The target is an ANTAR domain-containing protein: MLAAAKGVMEANWEDVKPYAEQEFKNLSENLQLIIRLRAENKITEEQAKLYLDIHKSSVKIVLLTIEGLGILAVEQAINAALDVVKDTVNTAIGFVLI

The starting nanobody, numbered sequentially along its chain, is: QGQLVESGGGLVQPGGSLRLSCADAGSIEGVIMMAWYRQAPGKERELVARIYAGGDTDYADFVKGRFTISRDNAKSTLYLQMNSLKPEDTAMYYCARFQLTPSPISAYWGQGTRVTVSA

Computed backbone of the complex, before any changes:
């Protein structure tokens, strides 16, 4: 996840590295929790989608506080990170989450 | 790491039965789902059946009640009981394990076992 996001933010990487490392780690851990809860039937498909959207928005808000980053670059970085695991996640959970 | 070894494939006549086994030497910690997939020559790999850690199962529409997926946790083995086999079921059958990891999820695949259904 983090390596793909770095590739998108390449020109700004040194400015964002401390924040990006923590935020993409948080996204990965929260995604793991969503997958676990859905697989244990503790949340619905609709709740899983909502929770992922909340965590994506949280990462986006934090990264947008960094001067010199535009919303398109931040969104592309988040999408690039999620694309790394998209097929494995959607297959395991049985619906399109990402 | 993920060592998945399928067995039980072979040649069978239409209407026959086979039981596929998947020996899984990997840790069960963090495993959320296991499944059987198949790939016929010239076709894409497709889901046959899945079983979640909680015990819920899903089957592809083409199964139509003919196959049953099960898991014996004590033996670390996944099974696929295949009944009323048809020539269309001819394929390589693959076992898969989906497991929570730091990245945050990984899939592990076996090398497959061949099932041939012909008169």
């Amino acid at each position: 996840m983090l390596a793909a996001a770095k590739g998108v933010m390449e020109a700004n990487w040194e400015d964002v590295k401390p924040y990006a490392e923590q935020e993409f780690k948080n996204l990965s851990e929260n995604l793991q929790l969503i997958i676990r809860l859905r697989a244990e039937n503790k949340i619905t498909e609709e709740q899983a989608k909502l929770y992922l959207d909340i965590h994506k928005s949280s990462v986006k808000i934090v990264l947008l506080t960094i001067e010199g980053l535009g919303i398109l670059a931040v969104e592309q970085a988040i999408n690039a990170a999620l694309d790394v695991v998209k097929d494995t996640v959607n297959t395991a959970i049985g619906f399109v989450l990402i | 790491q993920g060592q998945l070894v399928e067995s039980g494939g072979g040649l069978v006549q239409p209407g026959g039965s086979l039981r596929l086994s998947c020996a899984d030497a990997g840790s069960i910690e963090g495993v959320i789902m296991m499944a059987w997939y198949r790939q016929a020559p010239g076709k894409e790999r497709e889901l046959v059946a899945r079983i979640y850690a909680g015990g819920d199962t899903d089957y592809a529409d083409f199964v139509k009640g003919r196959f049953t997926i099960s898991r014996d946790n004590a033996k670390s083995t996944l099974y696929l009981q295949m009944n009323s086999l048809k020539p269309e079921d001819t394929a390589m059958y693959y076992c898969a394990r989906f497991q929570l990891t730091p990245s945050p999820i990984s899939a592990y695949w076996g090398q497959g076992t061949r099932v041939t259904v012909s008169a």

All structures here are computer models, and the binding effects are predicted from them rather than measured.

## T101->Y

Q: In the nanobody's CDR3 loop, the backbone of T101 hydrogen-bonds to target Q32. How does T101->Y fare against the parent, our best design so far?

A: It is predicted to fare worse. No reliable binding pose emerges, perhaps because the bulky ring disturbs the loop.

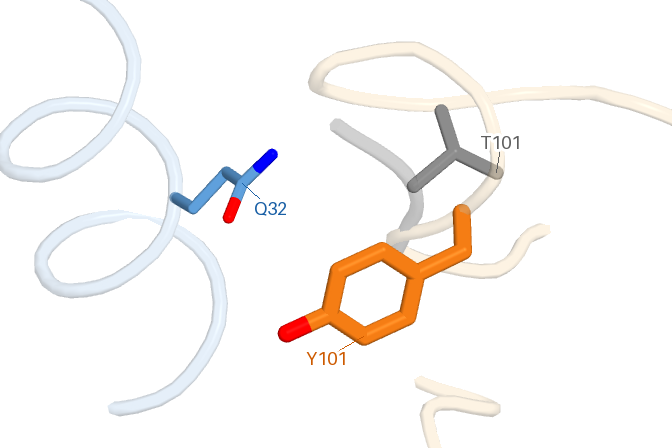
T101->Y near target Q32, with the old side chain gray, the new one orange and the target residue blue. Each close-up shows one of several predicted models, with close polar atoms joined by dashes; the description keeps to bonds found in a majority of the models.

## S106->G

Q: S106 in CDR3 only grazes target T88. Is S106->G at least as good as the parent?

A: Yes, it is predicted to match the parent, though it is not carried forward. Glycine grazes T88 too, suggesting that the serine side chain adds little.

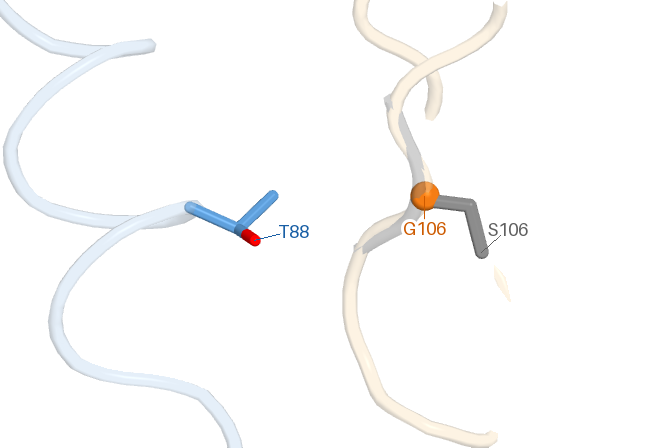
S106->G beside target T88.

## Y52->W and P104->L

Q: Y52 in CDR2 brushes target A39, A92, I93 and G94, while P104 in CDR3 rests against target L31, Q32 and V85. Would Y52->W with P104->L change binding?

A: Yes, predicted binding is weaker. There is no dependable pose, and either larger side chain could be responsible.

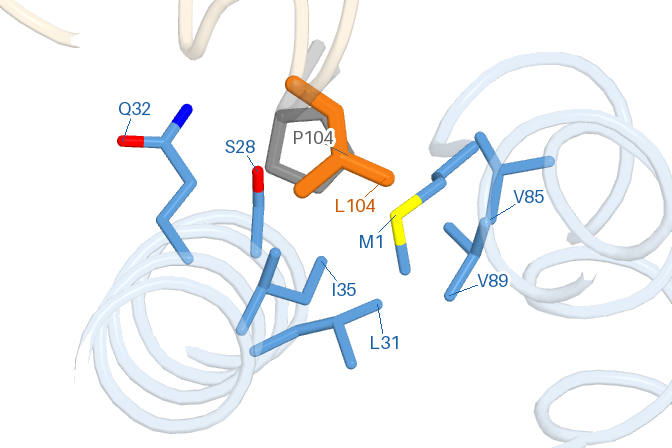
P104->L among target residues including L31, Q32 and V85.

## F98->E

Q: F98 in CDR3 lies against target T88, T91 and A92. How does F98->E compare with the parent?

A: It does worse in the model, with no convincing pose. A charged carboxylate is probably a poor substitute for a ring covering this helix's methyl groups.

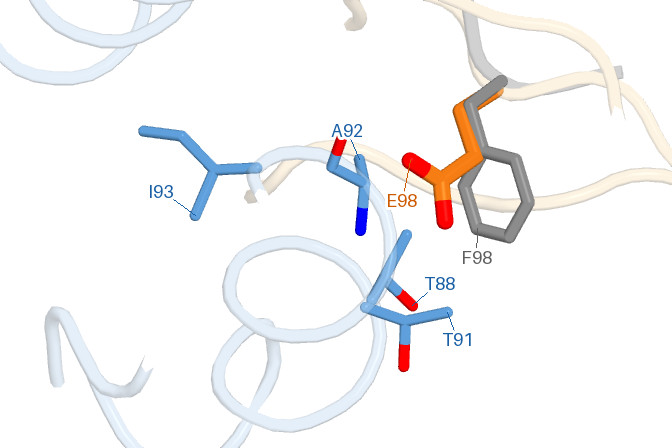
F98->E overlaid on the parent's pose, with target T88, T91, A92 and I93.

## S103->D

Q: S103 in CDR3 makes glancing contact with target S28 and V85. Does S103->D measure up to the parent?

A: Yes, it is predicted to surpass it and becomes the new parent. D103 only skims V85, but elsewhere binder I32 gains packing with target I35, binder Y52 with target I93, and binder G54 forms a backbone-to-backbone hydrogen bond with target A39. The aspartate's own contacts don't explain the gain, so it may act by shifting how the nanobody sits.

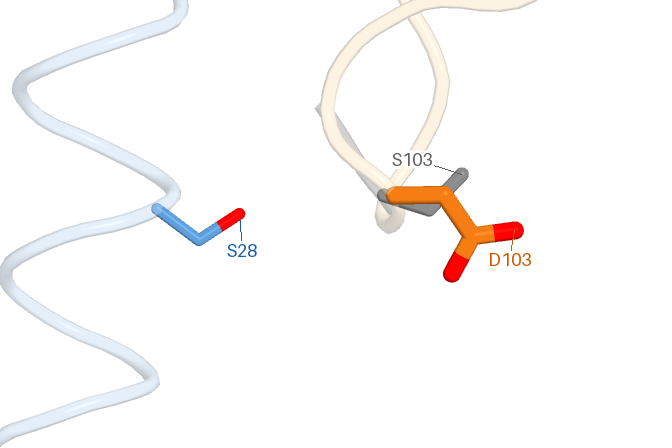
S103->D near target S28.

## P104->F

Q: Binder P104 still meets target L31, Q32 and V85. Would P104->F bind any differently?

A: Yes, it is expected to bind more weakly. The ring additionally reaches target I35 and V89, but binder F98 loses its packing with target T88, binder L100 with target I35, and binder T101 loses its hydrogen bond. Extra bulk seems to displace the rest of CDR3.

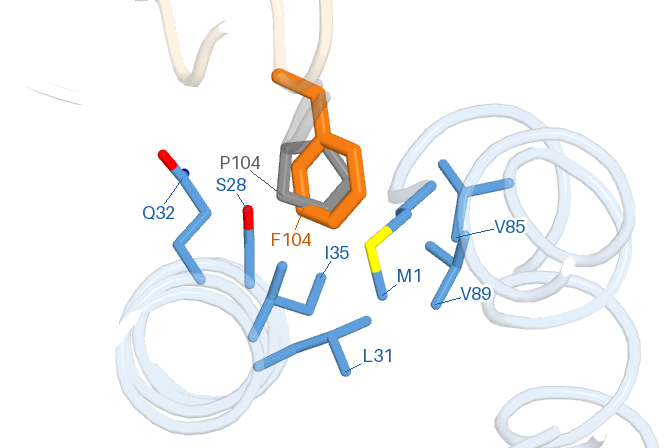
P104->F among target residues including L31, Q32, I35, V85 and V89.

## Y52->V and F98->L

Q: Binder Y52 now leans on target I93, and binder F98 covers target T88, T91 and A92. How does Y52->V with F98->L fare?

A: Its predicted binding is far worse, with no trustworthy pose. Losing two aromatic rings probably removes useful packing, though this mutant cannot separate their effects.

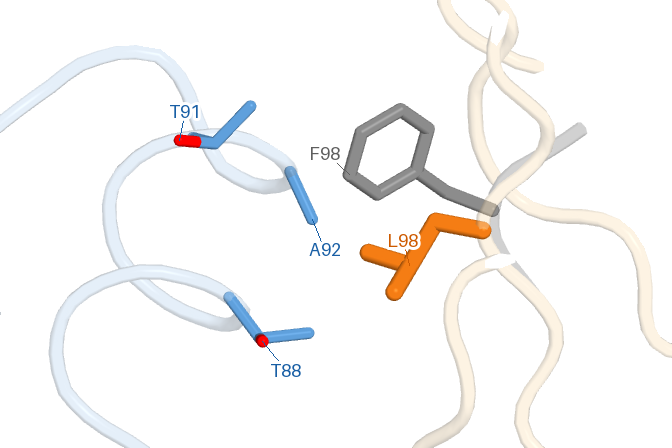
F98->L beside target T88, T91 and A92.

## E29->Y and D56->Q

Q: E29 in CDR1 lightly touches target R36, and D56 in CDR2 hydrogen-bonds to target N41. Does E29->Y with D56->Q keep up with the parent?

A: No, it falls far short in the prediction and cannot be placed reliably. Removing two negative charges near the target's R36 and R38 may cost electrostatic attraction, but either mutation could dominate.

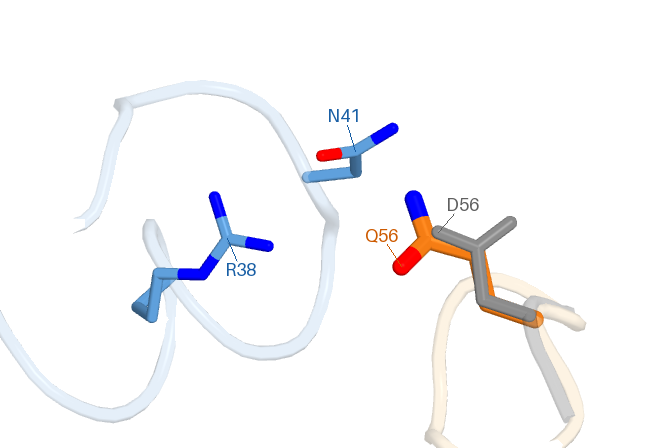
D56->Q overlaid on the parent's pose, with target R38 and N41.

## I105->V

Q: I105 in CDR3 sits against target T88 and V89. Would I105->V alter binding?

A: Yes, modelled binding is stronger, and this mutant becomes the parent, keeping S103->D. Valine holds both contacts and adds target I35 and A92, while binder P104 gains target V89. Binder R50 loses its hydrogen bond to the backbone of target T91, and binder F98 loses its packing with T88. One carbon less may let the loop settle closer to both helices.

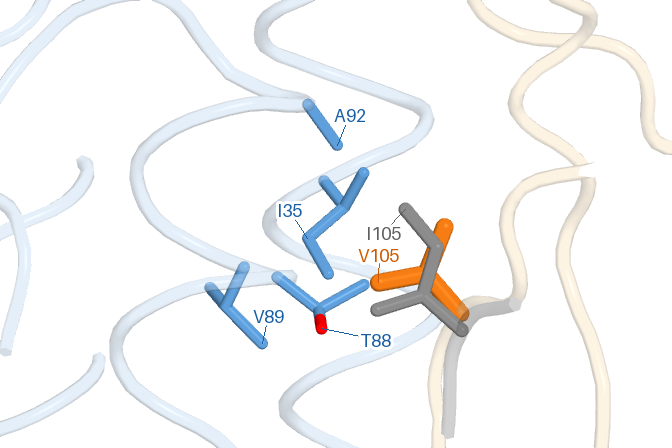
I105->V among target I35, T88, V89 and A92.

## L100->F

Q: L100 in CDR3 nestles against target Q32, I35 and R36. How does L100->F compare?

A: It is predicted to be far worse, and no clear pose emerges. Both side chains are hydrophobic, so the ring's size or shape is the likely problem.

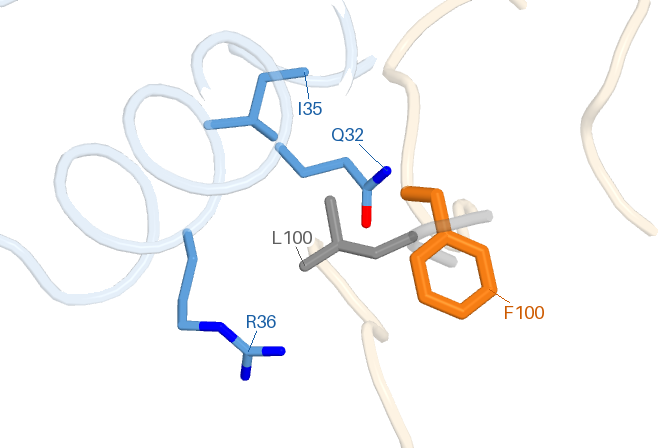
L100->F overlaid on the parent's pose, with target Q32, I35 and R36.

## P104->L

Q: Binder P104 now contacts target L31, Q32, V85 and V89. Is P104->L alone at least as good as the parent?

A: No, it falls short in the model. Leucine adds target I35, and binder A53 gains target A39. However, binder V105 loses I35, and binder T101 and P102 lose their backbone hydrogen bonds to target Q32 and S28. Compact, rigid proline probably holds a loop shape that neither leucine nor phenylalanine preserves.

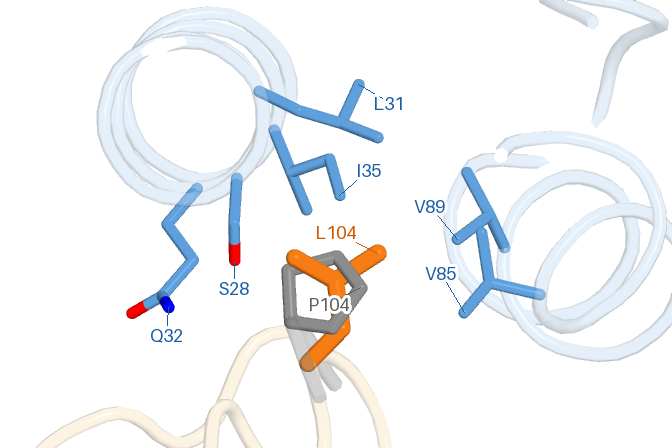
P104->L with target S28, L31, Q32, I35, V85 and V89.

## G30->N

Q: G30 in CDR1 scarcely reaches target R36. Would G30->N make a difference?

A: No, predicted binding is essentially unchanged, and the parent keeps glycine. Asparagine does hydrogen-bond to R36, but that may only repay the cost of giving up bonds to water.

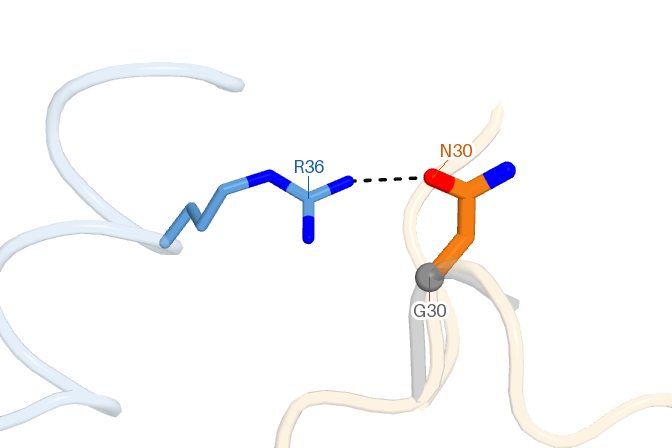
G30->N beside target R36.

## I32->V and F98->Y

Q: I32 in CDR1 touches target I35, A39 and A92, while binder F98 meets target T91 and A92. How does I32->V with F98->Y fare?

A: It fares better in the prediction, and both mutations join the parent. V32 keeps I35 and A39, while Y98 keeps its two partners and regains target T88. Binder M33 shifts from target A92 to T91, binder Y52 shifts from target I93 to G94, and binder P104 adds target S28. Trimming one side chain while extending another may improve the fit, but neither can be credited alone.

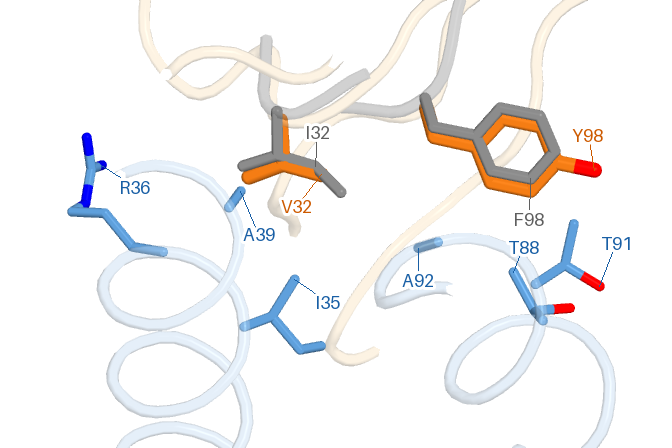
I32->V and F98->Y with target I35, R36, A39, T88, T91 and A92.

## G30->K and Y98->Q

Q: Binder G30 grazes target R36, and binder Y98 spans target T88, T91 and A92. Does G30->K with Y98->Q clear the parent's bar?

A: No, it is predicted to fall far short, with no credible pose. Glutamine gives up the ring, and lysine puts a positive charge near R36. Either could hurt.

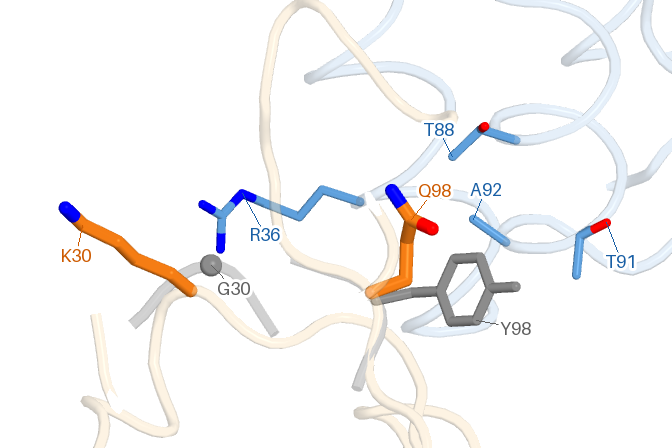
G30->K and Y98->Q overlaid on the parent's pose, with target R36, T88, T91 and A92.

## Y98->L

Q: The parent's Y98 covers target T88, T91 and A92. Would Y98->L alone change binding?

A: Yes, computed binding is far weaker. Leucine keeps T91 and A92 but loses T88. An earlier parent with F98 also lacks that contact, so the larger loss is probably the broad, flat aromatic surface.

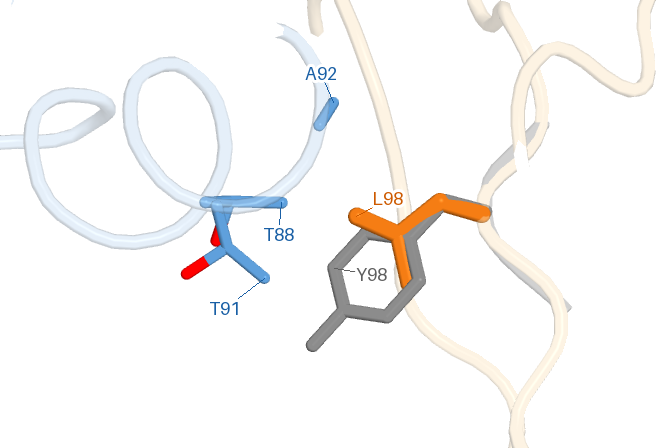
Y98->L beside target T88, T91 and A92.

## Y98->P

Q: Y98->P replaces the same binder ring over target T88, T91 and A92. How does it compare with the parent?

A: It does far worse in the model and yields no reliable pose. Proline removes both the aromatic surface and a backbone NH, and may distort the base of CDR3.

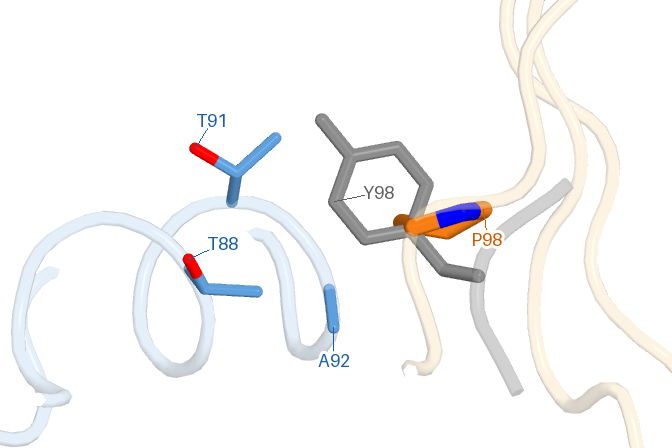
Y98->P overlaid on the parent's pose, with target T88, T91 and A92.

## What this target wants

The best design carries I32->V, F98->Y, S103->D and I105->V, and is predicted to bind far better than the start: QGQLVESGGGLVQPGGSLRLSCADAGSIEGVVMMAWYRQAPGKERELVARIYAGGDTDYADFVKGRFTISRDNAKSTLYLQMNSLKPEDTAMYYCARYQLTPDPVSAYWGQGTRVTVSA

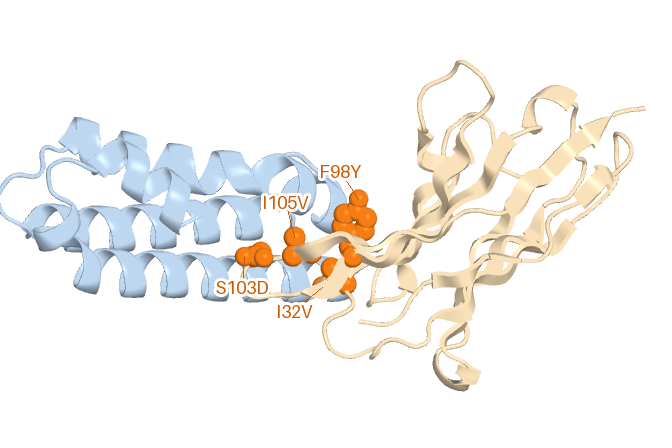
The final complex, with the target pale blue, the binder pale orange and the side chains that differ from the start as orange spheres.

The predictions favor a closely fitted, largely hydrophobic CDR3 spanning the target's helical stretches S28 to E40 and V85 to I93. In the binder, that means an aromatic ring at 98, leucine at 100, proline at 104 and valine over isoleucine at 105. Aspartate is preferred to serine at 103, apparently indirectly, and the backbones of T101 and P102 hydrogen-bond to target Q32 and S28.

Around that core, binder V32, favored together with Y98, supplies packing alongside M33, Y52 and A53. Binder E29 forms a salt bridge with target R36, while binder G54 and D56 hydrogen-bond to target A39 and N41. Keeping binder E29, Y52 and D56 is the cautious choice, although each is changed only in double mutants.

The models tolerate G30->N and S106->G without rewarding them. They disfavor nonaromatic residues at binder position 98 and extra bulk at 100, 101 or 104. A bigger side chain can gain contacts of its own while costing its neighbors theirs.